Engineer: The target is acyl carrier protein from Persephonella marina, which carries growing chains during fatty acid synthesis. The site is a largely helical surface where acidic side chains surround a hydrophobic patch.

The target sequence is: MEERIKEIIADQLGIDVEQIKPESKFVDDLGADSLDVVELIMAFEEEFDVEIPDEDAEKIQTVGDVINYIKEKKGE

The starting minibinder, 76 residues long, is: GLSRKRAIRILYWLYDLAADAYRRTGSVEASEALSIITSSISYFLNVDEGEDDSATRVAIVRRAIRAARRALRSLQ

The two are predicted to dock like this:
């Protein structure tokens, strides 16, 4: 799960997967803009077969936030 | 997966971004983005919920995101 999340981020943002840590912030640390964040959320929804409503998406700032959200939704 | 409702919300947000870029620049890129985004919204208004899948909705929204990004780059 975490490895797959990092791969999606690395592919979308064009960065090395080794740069990505749970504490990494999409915008501040990884260089994502608002369009990147929207596209990332859609990619996570497709990959993990989940829906991330706007109110939950607003709270996601770090890679760890995404990992925890998906774990909670998938019961892992 | 990406719901139809959320796809439409994203498209309206993209429309606002492209319309602002067009108002400021009058660029071809902004005009093209507005055309693509409008066509994407029209698709969702004419296709009943359940007639497409999440992957189709994602593909349409991704195309609109790329067009909006080109419009935003024209702001310089």
């Amino acid at each position: 799960m975490e490895e797959r999340i990092k791969e999606i981020i690395a592919d979308q943002l064009g960065i090395d997967v080794e740069q990505i840590k749970p504490e990494s912030k999409f915008v501040d640390d990884l260089g994502a803009d608002s369009l990147d964040v929207v596209e990332l959320i859609m990619a996570f929804e497709e990959e993990f077969d989940v829906e991330i409503p706007d109110e939950d998406a607003e709270k996601i700032q770090t890679v760890g936030d995404v990992i925890n959200y998906i774990k909670e939704k998938k019961g892992e | 997966g990406l719901s139809r409702k959320r796809a439409i919300r994203i498209l309206y947000w993209l429309y606002d971004l492209a319309a602002d870029a067009y108002r400021r620049t009058g660029s071809v890129e902004a005009s093209e983005a507005l055309s693509i985004i409008t066509s994407s919204i029209s698709y969702f208004l004419n296709v009943d919920e359940g007639e497409d899948d999440s992957a189709t909705r994602v593909a349409i929204v991704r195309r609109a995101i790329r067009a909006a990004r080109r419009a935003l780059r024209s702001l310089q």

How do they meet?

Analyst: Every structure and outcome here comes from computational prediction, with nothing measured. Binder helices 1 and 3 cover the target's L35, V38 and M42, while binder arginines reach the surrounding carboxylates. Each variant changes only the binder and is compared with the parent, the best design so far.

Engineer: What happens with S3A in the opening loop and L14S in helix 1?

Analyst: Predicted affinity decreases sharply. In the parent, S3 only grazes target E51 and L14 only grazes target L35, yet the variant has no reliable bound arrangement. Such light contacts explain little, though replacing leucine with a small polar serine might weaken the binder's own fold.

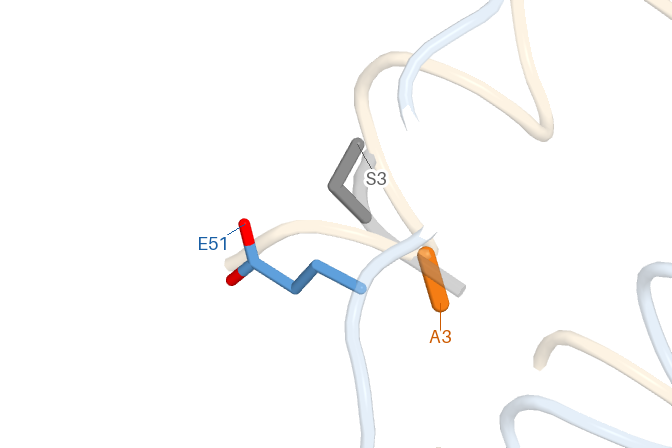
S3A near target E51, with the old side chain gray, the new one orange and target residues blue. Here and below, any dashes link polar atoms that lie close in one sampled model; the text follows the consensus of the predictions, so the two can differ.

Engineer: And R6N in helix 1 with R62K in helix 3?

Analyst: The modelled interface deteriorates greatly. R6 forms salt bridges with target E45 and D54, whereas the short, neutral asparagine merely brushes that region. K62 rests against target M42, giving up arginine's bridge to target E39. Binder R69 picks up E39 and binder R9 packs against target D54, apparently without making up the loss.

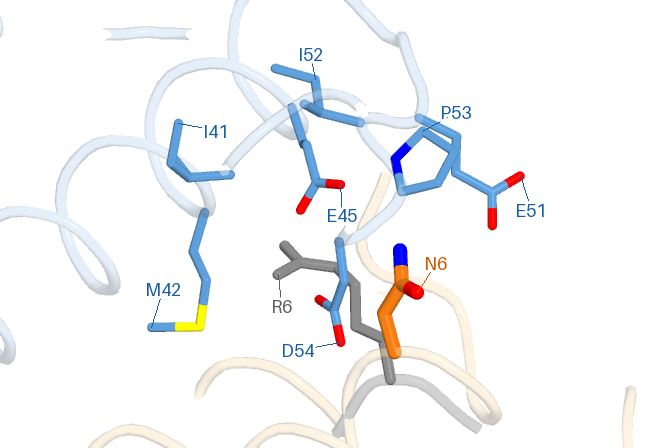
R6N among target E45, E51, I52, P53 and D54.

Engineer: How about G1R, at the N-terminus, with R6A?

Analyst: That pair underperforms badly in silico. The parent's G1 makes backbone hydrogen bonds to target E45 and V50, and the variant finds no dependable placement. Alanine cannot keep the R6 salt bridges, and arginine may fit poorly where glycine sits, so either could be responsible.

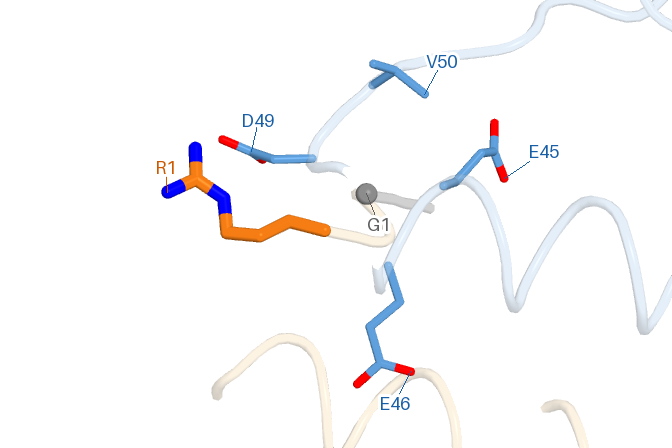
G1R beside target E45, E46, D49 and V50.

Engineer: What do I10R in helix 1 and R62H do?

Analyst: They are predicted to destabilize the complex severely, leaving no trustworthy pose. I10 lies against target V38 and M42, a nonpolar spot where burying a charge is probably costly. Histidine, shorter than arginine and mostly neutral, is also unlikely to keep the bridge to target E39.

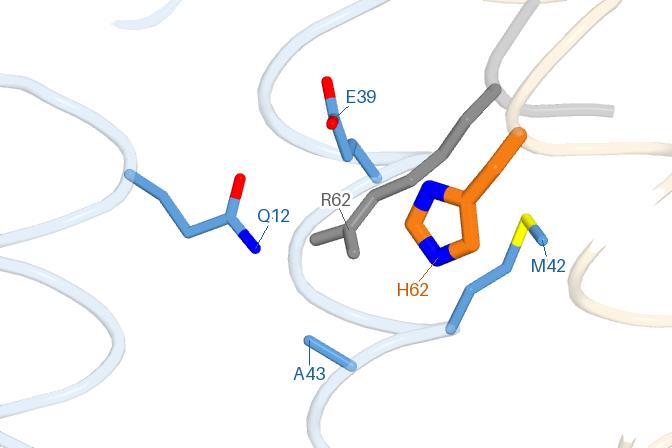
R62H with target Q12, E39, M42 and A43.

Engineer: Suppose L2V in the loop and R6W come with A55Y in helix 3.

Analyst: Predicted affinity falls steeply, and the binder's position becomes uncertain. In the parent, L2 packs against target M42 and A55 skims target E46. Valine shortens the first side chain, tyrosine enlarges the second, and tryptophan removes the charge facing target E45 and D54. Their effects cannot be separated.

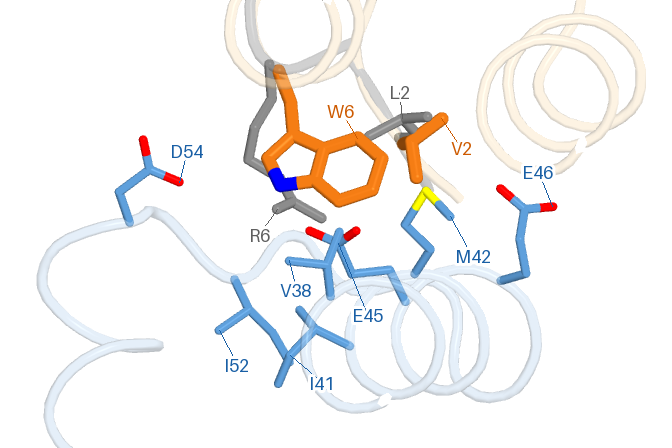
R6W and L2V laid onto the parent's pose, near target M42, E45, E46 and D54.

Engineer: What about L2Q with R62K?

Analyst: This variant underperforms by a wide margin in silico, with no convincing bound pose. Glutamine puts a polar amide where leucine meets target M42, and lysine may not reproduce arginine's pairing with target E39.

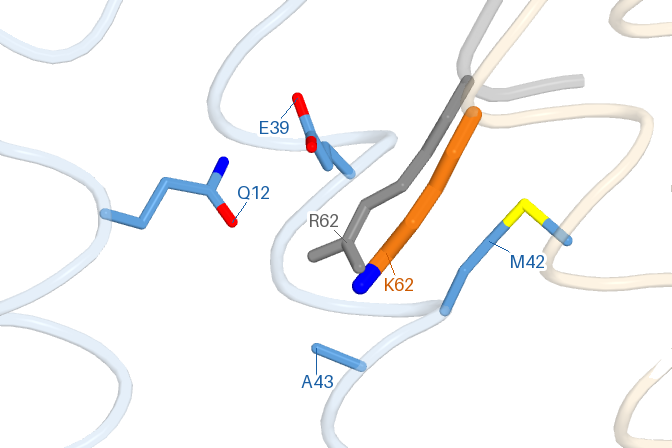
R62K alongside target Q12, E39, M42 and A43.

Engineer: How do R6A, I10V and L17Y, all in helix 1, fare?

Analyst: The modelled interface deteriorates markedly. Y17 gains packing on target S34 and L35, but A6 loses the salt bridges, and V10 keeps target M42 while losing V38. Binder R9 switches from target D54 to E45, and binder G1 trades its backbone partners for target E46. The extra aromatic contact does not appear to offset all this.

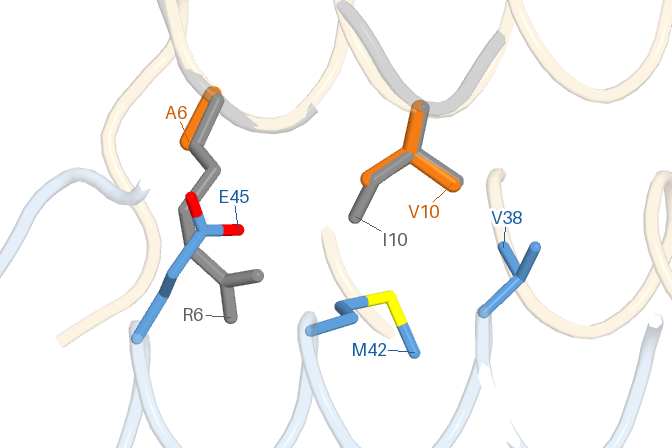
R6A and I10V near target V38, M42 and E45, with the parent laid onto the new pose.

Engineer: And Y12E in helix 1, with S54D and S74A in helix 3?

Analyst: Predicted affinity decreases. Binder positions 12 and 74 make no lasting target contact before or after. S54 hydrogen-bonds to target E46, and aspartate loses that bond while bringing a negative charge near target D49, so repulsion is a plausible cause. Binder L2 also loses its packing on target M42.

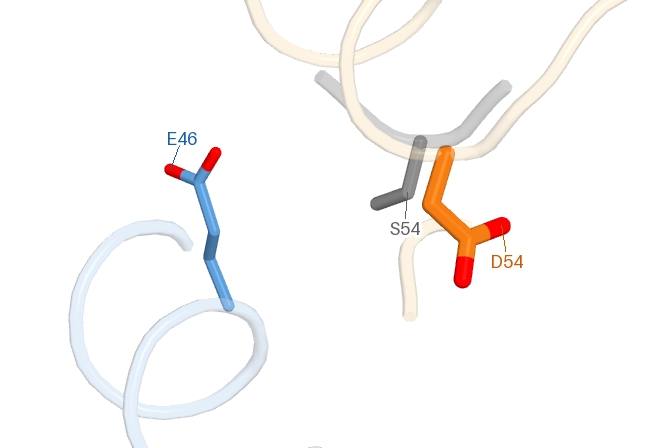
S54D next to target E46.

Engineer: What comes of R6H, S54F and R62E?

Analyst: The complex is predicted to be far less stable, and no credible pose emerges. All three original side chains bond to target carboxylates. Histidine largely removes a positive charge, phenylalanine removes the hydroxyl, and glutamate would be expected to repel target E39.

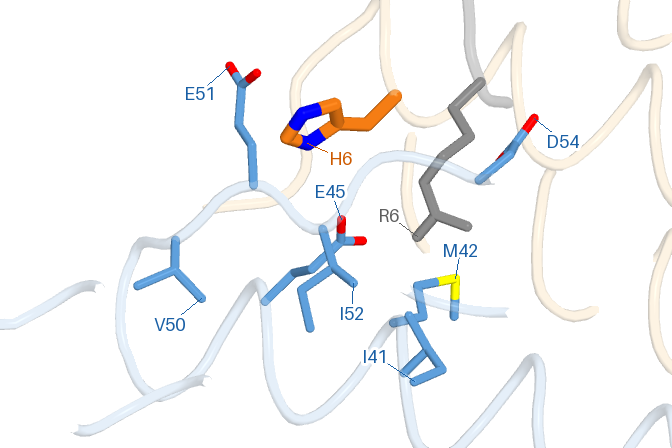
R6H among target M42, E45, I52 and D54.

Engineer: Take W13F in helix 1, with A55M and V58E in helix 3.

Analyst: The combination underperforms in silico. W13 spans target S34, L35 and V38, while the smaller phenylalanine only skims S34 and L35. M55 gains packing on target E46. Position 58 moves its packing from E46 to target M42, with its new negative charge close to E46. Lost coverage and repulsion could both contribute.

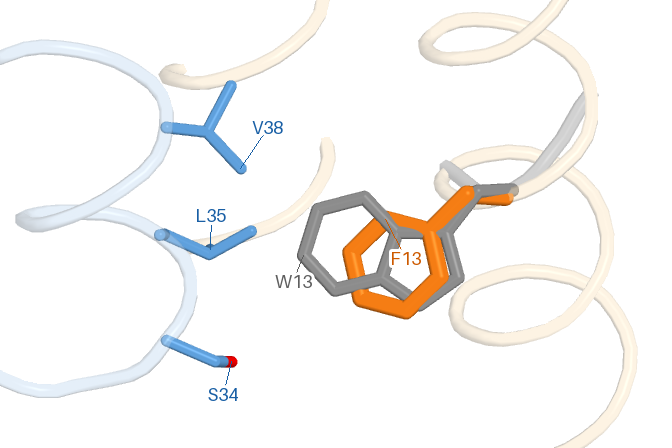
W13F facing target S34, L35 and V38.

Engineer: What about V58I and R69Q, both in helix 3?

Analyst: There is a large decrease in predicted affinity. I58 packs against target E46 as valine does. Q69 still lies on target L35, but the salt bridges to target D33 and D36 become neutral hydrogen bonds, suggesting that charge matters there. Elsewhere, binder W13 loses target S34, while binder R66 gains a bridge to target E39.

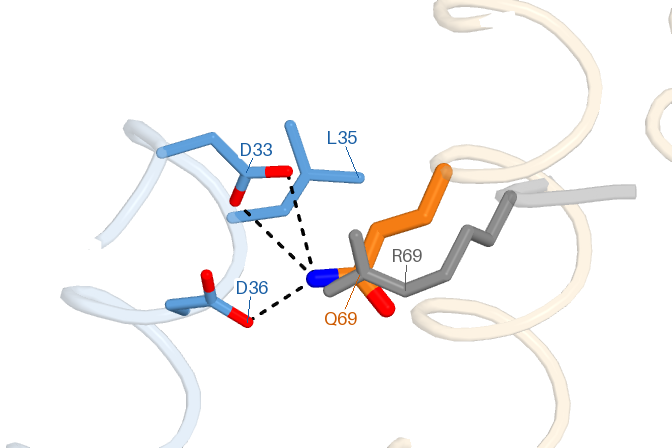
R69Q with target D33, L35 and D36.

Engineer: And if V58I comes with S3T and L14I?

Analyst: The modelled interface deteriorates. T3 and I14 remain marginal contacts, I58 adds packing on target M42, and binder I65 loses its packing on target E39. These shifts offer no clear explanation. The decline is smaller than in the previous variant, which fits a cost from R69Q without isolating it.

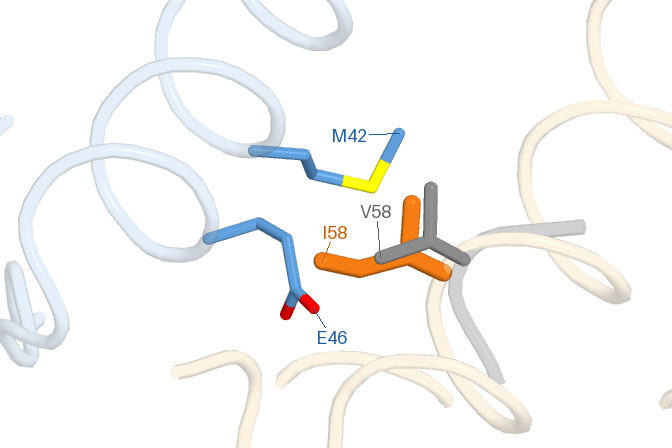
V58I beside target M42 and E46.

Engineer: How does I10Q do with R62H?

Analyst: It is predicted to destabilize the complex strongly, with no reliable placement. Glutamine is uncharged, but it still offers a polar group to target V38 and M42. As with I10R, the accompanying histidine probably forfeits the bridge to target E39, so the cause remains open.

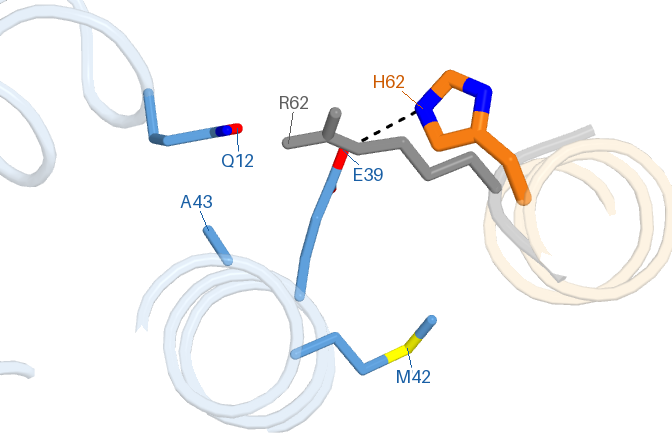
R62H near target Q12, E39, M42 and A43.

Engineer: What about I10T with L17R?

Analyst: Computed affinity decreases. Threonine hardly reaches target V38 and no longer packs against M42. R17 adds a hydrogen bond to target S34, and binder L72 takes over from I65 on target L35. The lost nonpolar packing may outweigh the new bond.

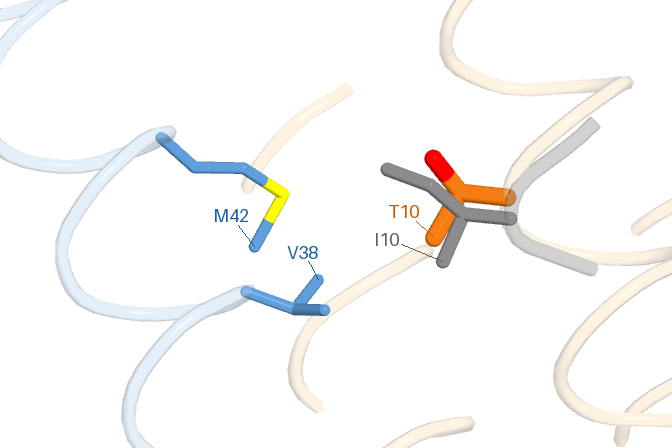
I10T facing target V38 and M42.

Engineer: And L2M, R6H and L14W together?

Analyst: They underperform heavily in silico, and the bound arrangement is unresolved. Methionine keeps position 2 hydrophobic, but histidine is unlikely to hold target E45 and D54 as arginine does. Tryptophan may also crowd position 14, where leucine only brushes target L35.

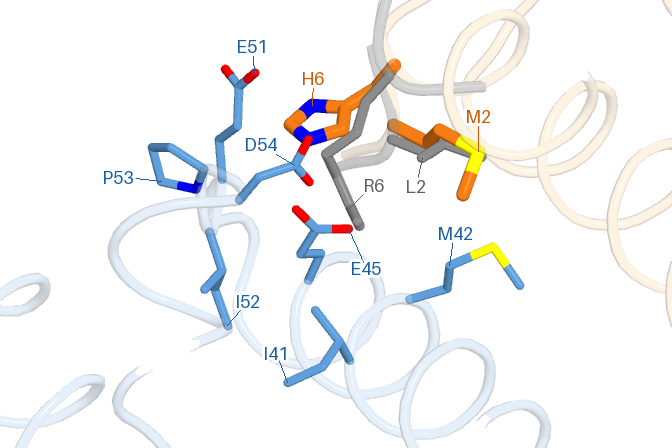
R6H and L2M laid onto the parent's pose, near target M42, E45, I52 and D54.

Engineer: What happens with N46A in helix 2, plus A68V and S74T in helix 3?

Analyst: Predicted affinity increases, and this variant becomes the parent. Binder positions 46 and 74 have no steady contact with the target, and V68 just reaches target L35. Binder G1 even loses its bond to target E45, and I10 its packing on target M42. The contacts don't explain the gain, though better helix formation or packing within the binder might.

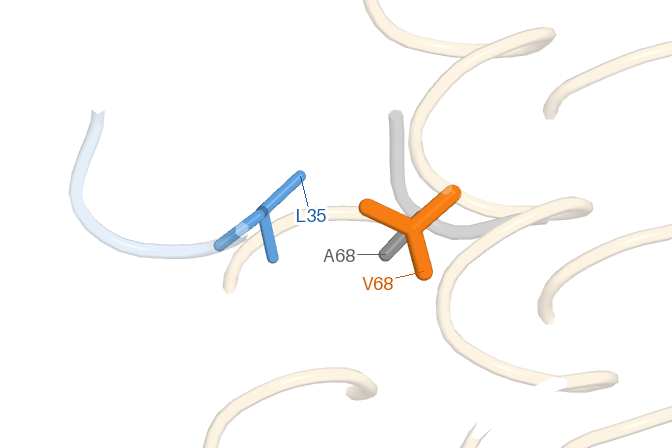
A68V near target L35.

Engineer: On that parent, what do R6K and T38S, in helix 2, do?

Analyst: The modelled interface improves, so both changes carry forward. K6 keeps the salt bridge to target E45 and exchanges arginine's contacts with target D54 for a hydrogen bond to the backbone of target I52. Binder G1 regains its bond to E45. Lysine may suit this spot better, although T38S, with no steady target contact, could contribute indirectly.

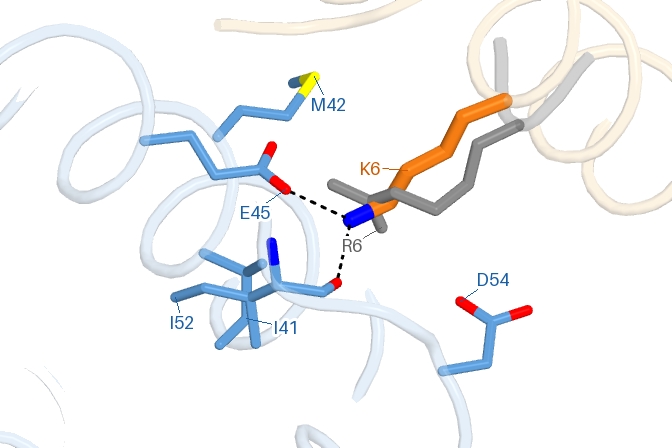
R6K among target I41, M42, E45, I52 and D54.

Engineer: And K6R with S54A and, in helix 2, F44L?

Analyst: This underperforms the parent in silico. Arginine restores the bridge to target D54, but the bond to target I52 goes, as does the one from binder G1 to target E45. Alanine cannot make serine's hydrogen bond to target E46, and binder position 44 stays off the interface. Any of these lost bonds could matter.

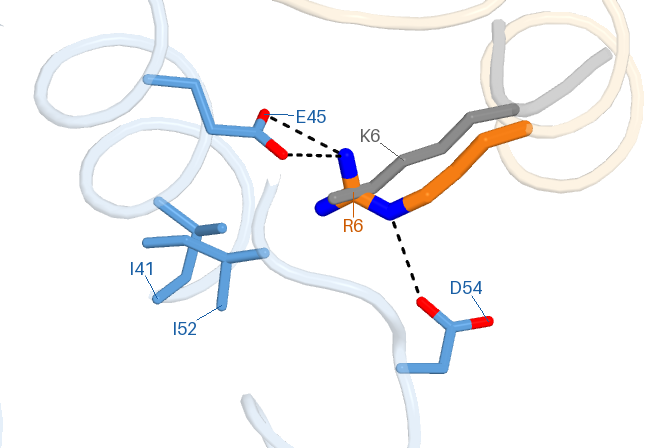
K6R with target I41, E45, I52 and D54.

Engineer: Which design comes out best overall?

Analyst: The one carrying R6K, T38S, N46A, A68V and S74T. It far outperforms the starting design in silico, and its interface is predicted with confidence.

Its sequence is: GLSRKKAIRILYWLYDLAADAYRRTGSVEASEALSIISSSISYFLAVDEGEDDSATRVAIVRRAIRAVRRALRTLQ

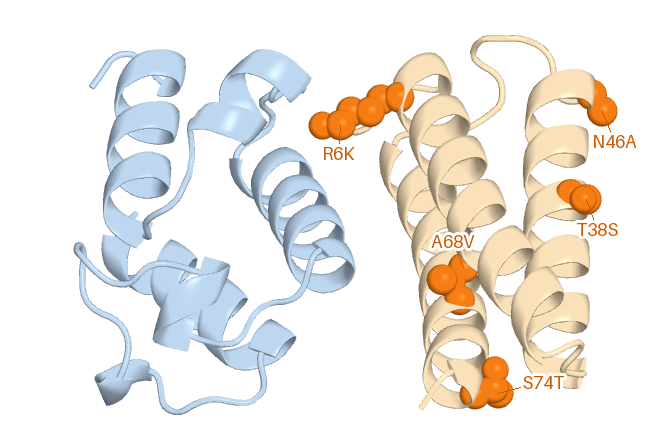
The final complex, with the target pale blue, the binder pale orange and side chains that differ from the start as orange spheres.

Engineer: So what does this target want from a binder?

Analyst: The predictions favor a hydrophobic centre with a positively charged rim. In the centre, binder L2 and V61 cover target M42, I10 meets target V38, I65 meets target L35, and the large ring of W13 spans target S34, L35 and V38.

Around the rim, binder K6 pairs with target E45, R9 with target D54, R62 with target E39, and R69 with target D33, D36 and E39. Binder S54 offers a small hydroxyl to target E46, and the G1 backbone bonds to target E45 and V50.

The predictions disfavor removing the positive charge at binder position 6 or 69, replacing R62, putting polar residues at 2 or 10, shrinking W13, and adding acids at 54 or 58. Every variant combines changes, so these are inferred patterns. The most repeated is at position 6, where lysine and arginine are both accommodated and every variant with another residue has far lower predicted affinity.